Designing a minibinder against a DoxX family protein

This site on a DoxX family protein from Alloactinosynnema sp. L-07 poses a mixed chemical problem: its helices display leucines and aromatic rings, bordered by charged side chains. A binder has to cover the oily surface while accommodating its polar edges. The starting design, a 94-residue minibinder, meets it with helices 1 and 3. All structures and binding effects here are computed predictions, not measurements.

Target sequence: MLRRLARPMLAAIFIGGGLESLRDPAAHAEQAKALLDRLPGDSHTLVRLDGAVKVGAGAALALGRFPKASALLLFASLVPTTLGAHRFWAEKDAAVAKQEQVHFAKNLGLLGGLLLAITAAERQR

Starting binder: SLEELVEKLNGILYSEHMTAGSIAANAKTLKEAKAALKEAKKRLKRALKSLKKAFKELGYDPKTESIYLIVVAVAKIFFGEMFKDLKKKIKELQ

The predicted pose of the binder on its target:
């Protein structure tokens, strides 16, 4: 019961975030520039692709379709997003650094929740 | 239980990385930046030891559980990016 509720709640965050990446890829590309500059391909295209992955995998997770694959894909997407967007250890402004540290911590919580979703899917196989 | 393991693994990564990152963010001098890098390397080693110990204490084999490998990879990646930025800061302060 509770695991069924956790999947839609977890999914909503990724669907929302993915839609924002699709809506405004330029802002997200600039925020994650330090990481995106190391990847092949156009930064706007990469942000839009990541957004599409989050919406698609988030929807699949919410519906209980392919829960292990969906959770793994979201996990794989969230790691570089966190490193690109929330490098609090490198922020020069102390107030901004604290704000980014909070976002980083929230993303660590989401990664933990995705690991729980992966373990739940493995036991139900 | 795997839920208990995931919570413990997440807590270890949170405490070690967040503390090392706070020290790195507050490092303003060359001496402080060098100390922050040394501290971050020490904390990664401690985090990896703690992750392995937690896995074994709860009765799980690190060699057979994909979750262990995933968490270790994440720890190395997150600390690795912090090392990169600290080394850049050290170069800038020299």
């Amino acid at each position: 019961m509770l695991r069924r509720l956790a999947r839609p709640m977890l999914a909503a965050i990724f669907i929302g975030g993915g839609l924002e990446s699709l809506r405004d890829p330029a802002a997200h590309a600039e925020q994650a520039k330090a990481l995106l500059d190391r990847l092949p391909g156009d930064s706007h295209t990469l942000v839009r692709l990541d957004g599409a992955v989050k919406v698609g995998a988030g929807a699949a997770l919410a519906l209980g379709r392919f829960p292990k694959a969906s959770a793994l894909l979201l996990f794989a997407s969230l790691v570089p997003t966190t490193l690109g967007a929330h490098r609090f250890w490198a922020e020069k402004d102390a107030a901004v650094a604290k704000q980014e540290q909070v976002h980083f911590a929230k993303n660590l919580g989401l990664l933990g929740g995705l690991l729980l979703a992966i373990t739940a899917a493995e036991r139900q196989r | 239980s795997l839920e208990e393991l995931v919570e413990k693994l997440n807590g270890i990564l949170y405490s070690e990385h967040m503390t090392a990152g706070s020290i790195a963010a507050n490092a303003k001098t060359l001496k402080e930046a060098k100390a922050a890098l040394k501290e971050a390397k020490k904390r990664l080693k401690r985090a990896l030891k703690s992750l392995k110990k937690a896995f074994k204490e709860l009765g799980y084999d690190p060699k057979t559980e994909s979750i262990y490998l995933i968490v270790v990879a994440v720890a190395k990646i997150f600390f690795g990016e912090m090392f990169k930025d600290l080394k850049k800061k050290i170069k800038e302060l020299q």

Each mutant is made from, and compared with, the best design so far, called the reference. Substitutions are always in the binder.

The first mutant has serine in place of Val6, aspartate in place of Ala24, methionine in place of Lys28 and glutamate in place of Ile70. Val6 rests on target Leu115 and Leu116, and Ile70 on target Phe75; the other two hardly reach the target. Predicted affinity decreases sharply, and no reliable complex emerges. Making two hydrophobic contacts polar is a plausible cause.

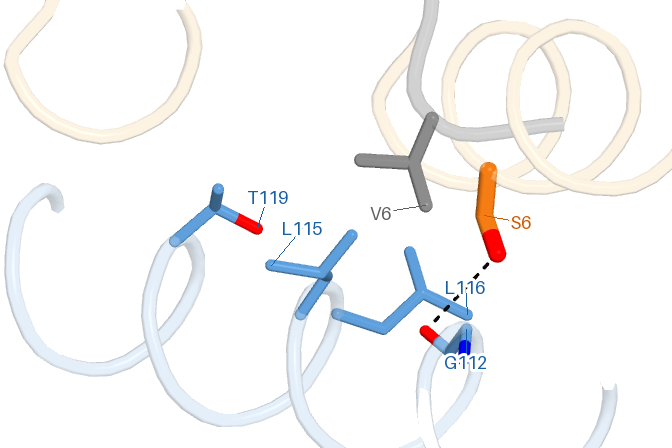
Serine (orange) in place of Val6 (gray), with target Leu115 and Leu116 among the blue residues. Only one of the repeated predictions is pictured each time, with dashes for its possible hydrogen bonds; the discussion ignores those that don't recur across predictions.

Next comes arginine in place of Gly21, a helix 1 residue that grazes target Phe88 and Trp89. This mutant is a far poorer predicted binder, with no dependable placement. There is probably too little room beside those rings for a long, charged side chain.

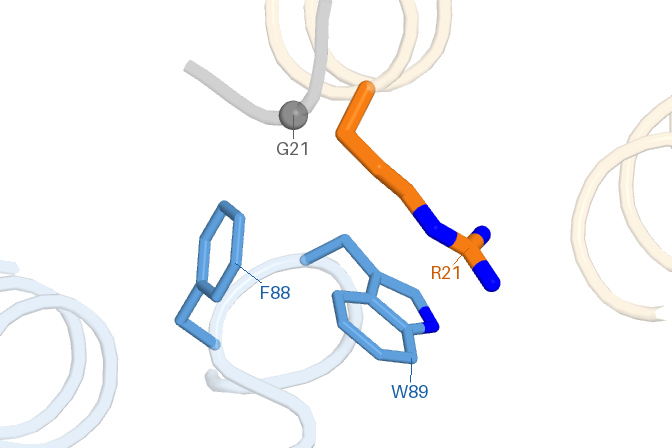
Arginine in place of Gly21, near target Phe88 and Trp89.

On helix 3, tyrosine in place of Lys84 removes a positive charge close to target Arg38. Predicted affinity increases, and this becomes the reference. The ring lies against Arg38, apparently turning repulsion into useful contact, although a few contacts elsewhere are lost.

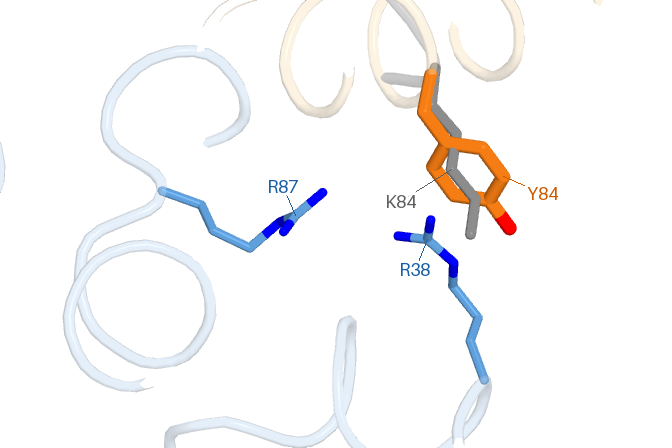
Tyrosine in place of Lys84, with target Arg38 and Arg87.

Another mutant combines aspartate in place of Glu3, phenylalanine in place of Met18, asparagine in place of Phe78 and glutamine in place of Asp85. On the target, Glu3 touches Leu116; Met18 meets Phe88, Gln101 and Ala105; Phe78 sits among Leu83, Phe104, Leu108 and Leu111; and Asp85 bonds to Arg87 and Trp89. The set is predicted to be very harmful. No trustworthy complex results. Losing a hydrophobic ring and a salt bridge could each contribute.

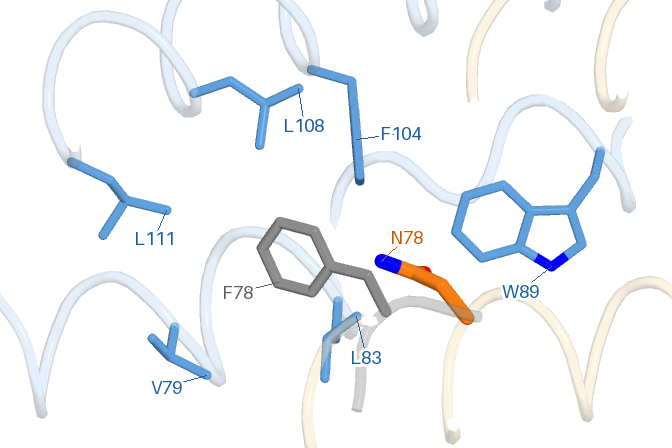
Asparagine in place of Phe78, with target Leu83, Phe104, Leu108 and Leu111.

On helix 1, phenylalanine in place of His17 accompanies glutamate in place of Ser22. His17 lies against target Phe88, Trp89 and Phe104, while Ser22 skims target Phe88 and Gln101. The result is a better predicted binder, and both substitutions are kept. Each position retains its partners. Phenylalanine probably suits the aromatic cluster better than polar histidine, though its effect is not isolated.

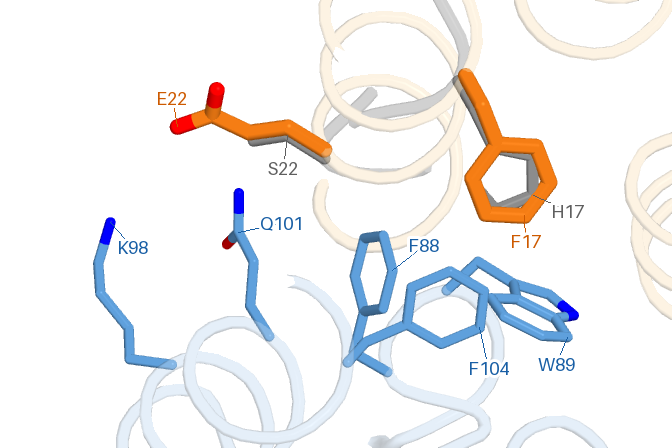
Phenylalanine in place of His17 and glutamate in place of Ser22, with target Phe88, Trp89, Gln101 and Phe104.

The next mutant puts glutamine in place of Tyr14, isoleucine in place of both Met18 and Glu81, and leucine in place of Met82. Tyr14 and Met18 share target Ala105 and Leu108, Glu81 forms salt bridges with target Arg38 and Arg87, and Met82 touches target Trp89. Predicted affinity decreases greatly. Gln14 gains a hydrogen bond to the target backbone, but both Glu81 salt bridges vanish, as does the Tyr84 contact with target Arg38. These losses likely outweigh the gain.

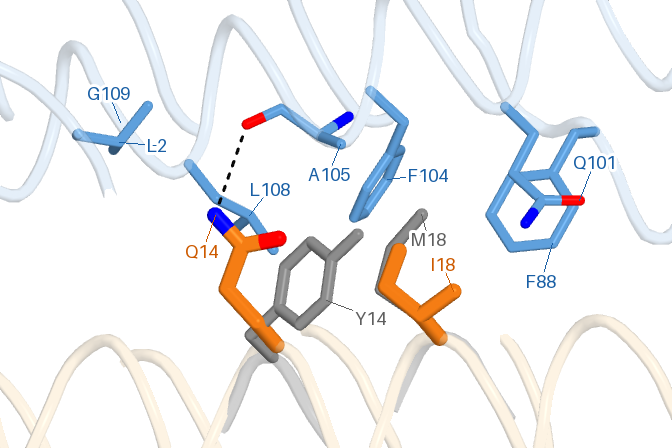
Isoleucine in place of Met18 and glutamine in place of Tyr14, with target Phe88, Ala105 and Leu108.

Aspartate in place of Glu3 returns, now with leucine in place of Met18, threonine in place of Glu81 and tryptophan in place of Asp85. Glu3 pairs with target Arg123, Met18 touches target Phe88 and Phe104, and the other two acids share target Arg87. This is a much poorer predicted binder. Asp3 keeps its salt bridge and Leu18 still meets the rings, but positions 81 and 85 no longer pair with arginine, which is the likeliest cost.

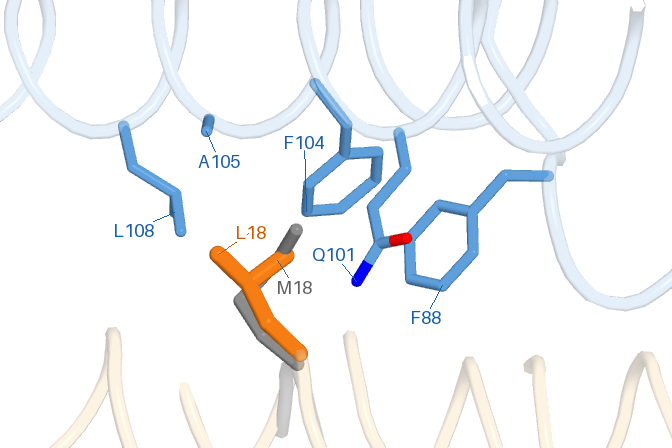
Leucine in place of Met18, with target Phe88, Phe104 and Leu108.

Threonine in place of Met18 is paired with leucine in place of Val74. Met18 spans target Phe88, Gln101, Phe104, Ala105 and Leu108, while Val74 on helix 3 touches target Phe75. Predicted affinity is essentially unchanged, and the reference stays. Thr18 retains only target Phe88, whereas Leu74 extends to target Val79 and Leu111. A gain may offset a loss, or methionine may matter less than its reach suggests.

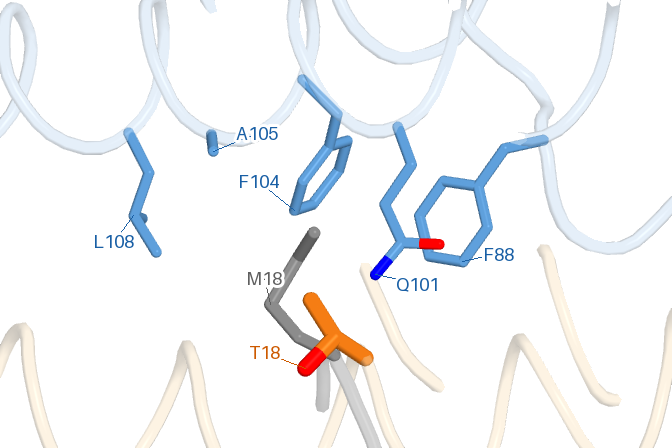
Threonine in place of Met18, with target Phe88, Gln101 and Phe104.

Phenylalanine in place of Tyr14 removes the hydroxyl from a ring resting on target Ala105 and Leu108. It is predicted to be harmless but brings no advantage and is not kept. The same contacts persist, suggesting that the hydroxyl contributes little.

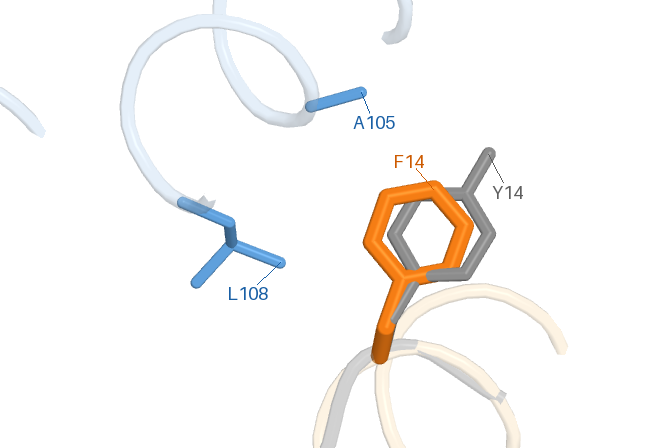
Phenylalanine in place of Tyr14, with target Ala105 and Leu108.

Leucine in place of Phe17 and lysine in place of Glu81 alter residues facing the target's aromatic cluster and arginine pair, respectively. Predicted affinity decreases steeply. Leu17 leaves the cluster for target Leu108, and Lys81 brings positive charge beside target Arg38 and Arg87. Either change could be responsible.

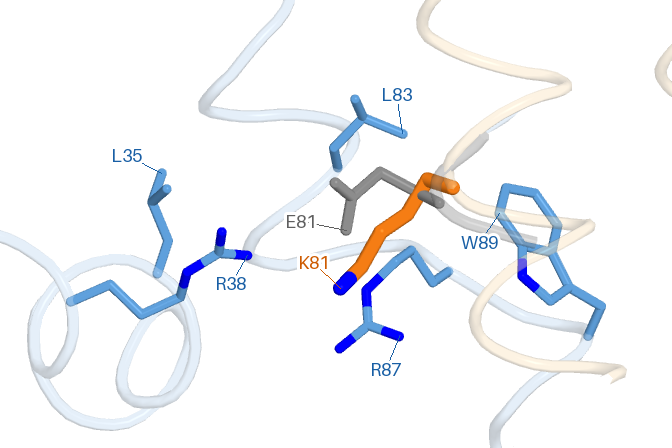
Lysine in place of Glu81, with target Arg38, Leu83 and Arg87.

Arginine in place of Glu81 changes only the acid that bridges those arginines. The substitution is predicted to be strongly harmful. Arg81 still touches target Leu83 and Arg87, but now sits among like charges, so replacing attraction with repulsion probably explains the decline.

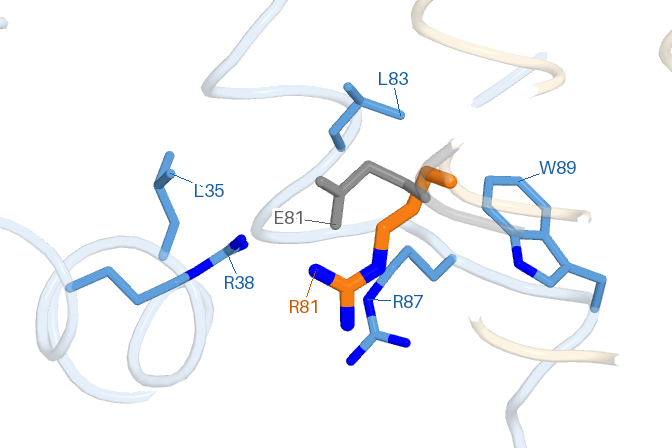
Arginine in place of Glu81, with target Arg38, Leu83 and Arg87.

A mutant spanning both helices carries glutamine in place of Leu2, histidine in place of Asn10, and methionine in place of both Ile70 and Phe78. Leu2 touches target Thr119, Asn10 only brushes the surface around target Gly109, Ile70 meets target Phe75, and Phe78 occupies the leucine-rich patch. Predicted affinity increases, making this the reference. His10 hydrogen-bonds to the backbone of target Leu108 and lies over Gly112. Met70 adds target Leu72, Met78 keeps the patch except target Leu111, and Gln2 retains its partner. The added contacts at positions 10 and 70 may explain the gain, but no substitution can be credited alone.

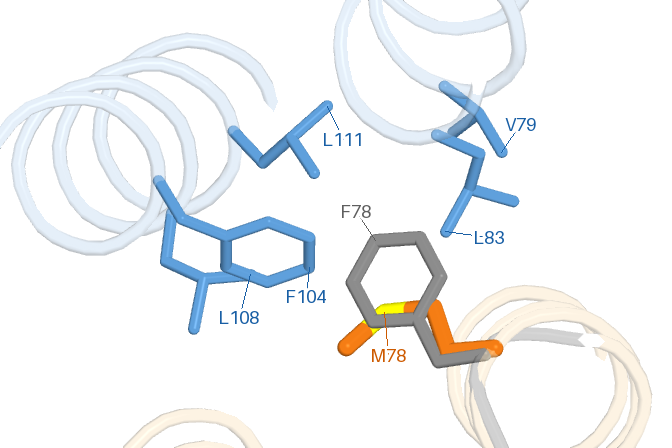
Methionine in place of Phe78, with target Leu83, Phe104, Leu108 and Leu111.

Arginine in place of Lys63 comes with alanine in place of Ile77, both on helix 3. Lys63 scarcely reaches target Glu122, and Ile77 grazes target Val79 and Leu83. Predicted affinity holds about level, so neither is adopted. Arg63 settles against target Glu122 and Ala77 remains marginal; both positions seem peripheral.

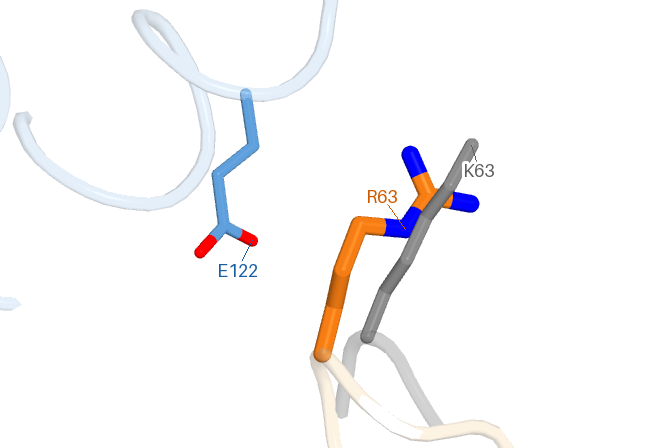
Arginine in place of Lys63, with target Glu122.

The next combination is methionine in place of Phe17, phenylalanine in place of Glu22, valine in place of Ala25 and alanine in place of Glu81. The first three sit at or beside the target's aromatic cluster, and Glu81 bridges the arginines. It is a far poorer predicted binder. Met17 loses target Phe88 and Ala81 loses both salt bridges, while the other two keep their partners. The missing acid is again a likely contributor.

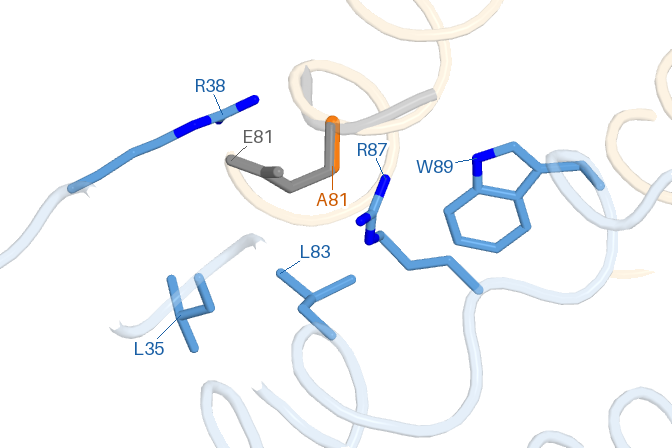
Alanine in place of Glu81, with target Arg38, Leu83 and Arg87.

Along helix 1, a mutant has isoleucine in place of Glu3, alanine in place of Val6, valine in place of Met18 and methionine in place of Ala25. Their target partners include Arg123, Leu115, Phe104 and Trp89, respectively. Predicted affinity decreases markedly. Met25 adds target Ala97, but Ile3 loses the salt bridge, Ala6 loses target Leu115, and Val18 keeps only target Gln101. Thinner contact along the helix probably accounts for the result.

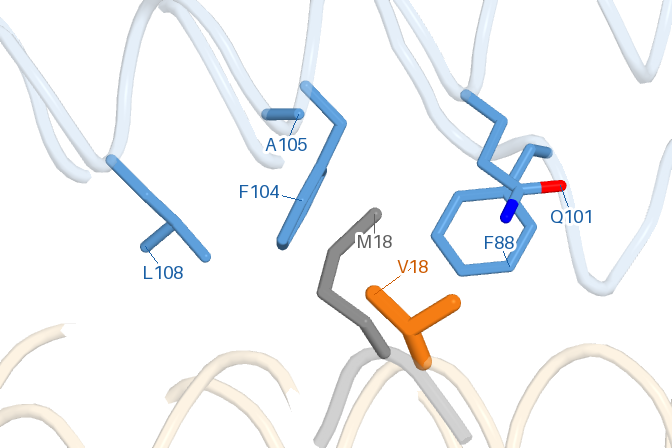
Valine in place of Met18, with target Phe88, Gln101 and Phe104.

Tyrosine in place of Val74 enlarges a side chain resting on target Phe75. It is predicted to be harmful, and the reference stands. The ring keeps that contact and adds target Val79, so the contacts do not explain the decline. Its bulk or hydroxyl may fit this oily patch poorly.

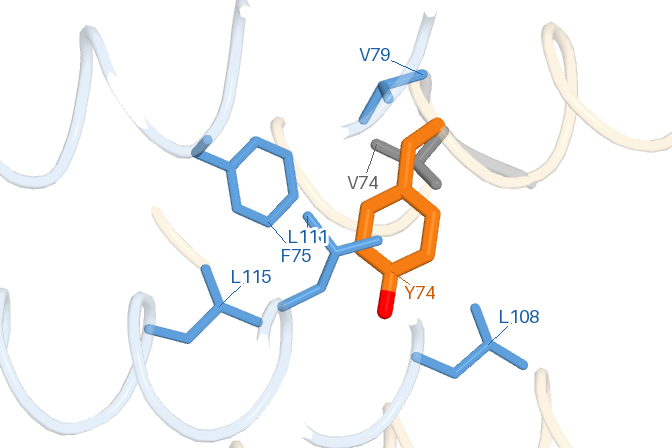
Tyrosine in place of Val74, with target Phe75, Val79 and Leu111.

The best design carries Gln2, His10, Phe17, Glu22, Met70, Met78 and Tyr84. It is a far better predicted binder than the start, with a confidently modelled interface.

Final binder: SQEELVEKLHGILYSEFMTAGEIAANAKTLKEAKAALKEAKKRLKRALKSLKKAFKELGYDPKTESIYLMVVAVAKIMFGEMFYDLKKKIKELQ

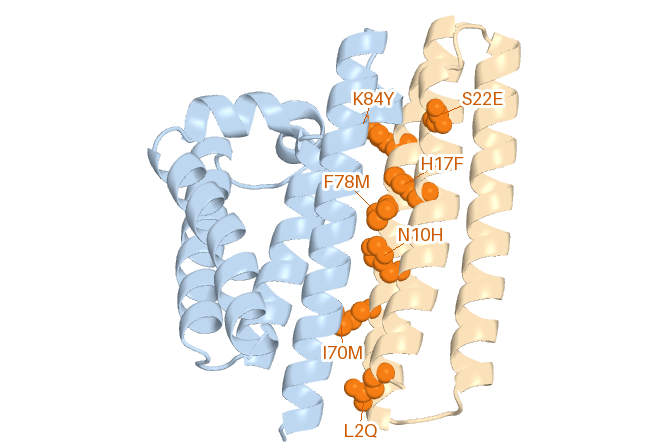
The final complex, with the target pale blue, the binder pale orange and substituted side chains as orange spheres.

The predictions favor a largely hydrophobic binder face with acids opposite the target's arginines. Glu81 has the strongest support: every mutant replacing it fares far worse, though only charge reversal is tested alone. Asp85 and Glu3 supply further salt bridges, and tyrosine is preferred to lysine at position 84. Binder Phe17 and Met18 cover the aromatic cluster, while Val6, Met70, Val74 and Met78 cover the leucine-rich surface. Position 14 accepts tyrosine or phenylalanine, and His10 offers a hydrogen bond to the target backbone. The predictions argue against positive charge near target Arg38 and Arg87, arginine at the small Gly21 position, tyrosine at position 74, and combinations that strip several hydrophobic contacts or salt bridges at once.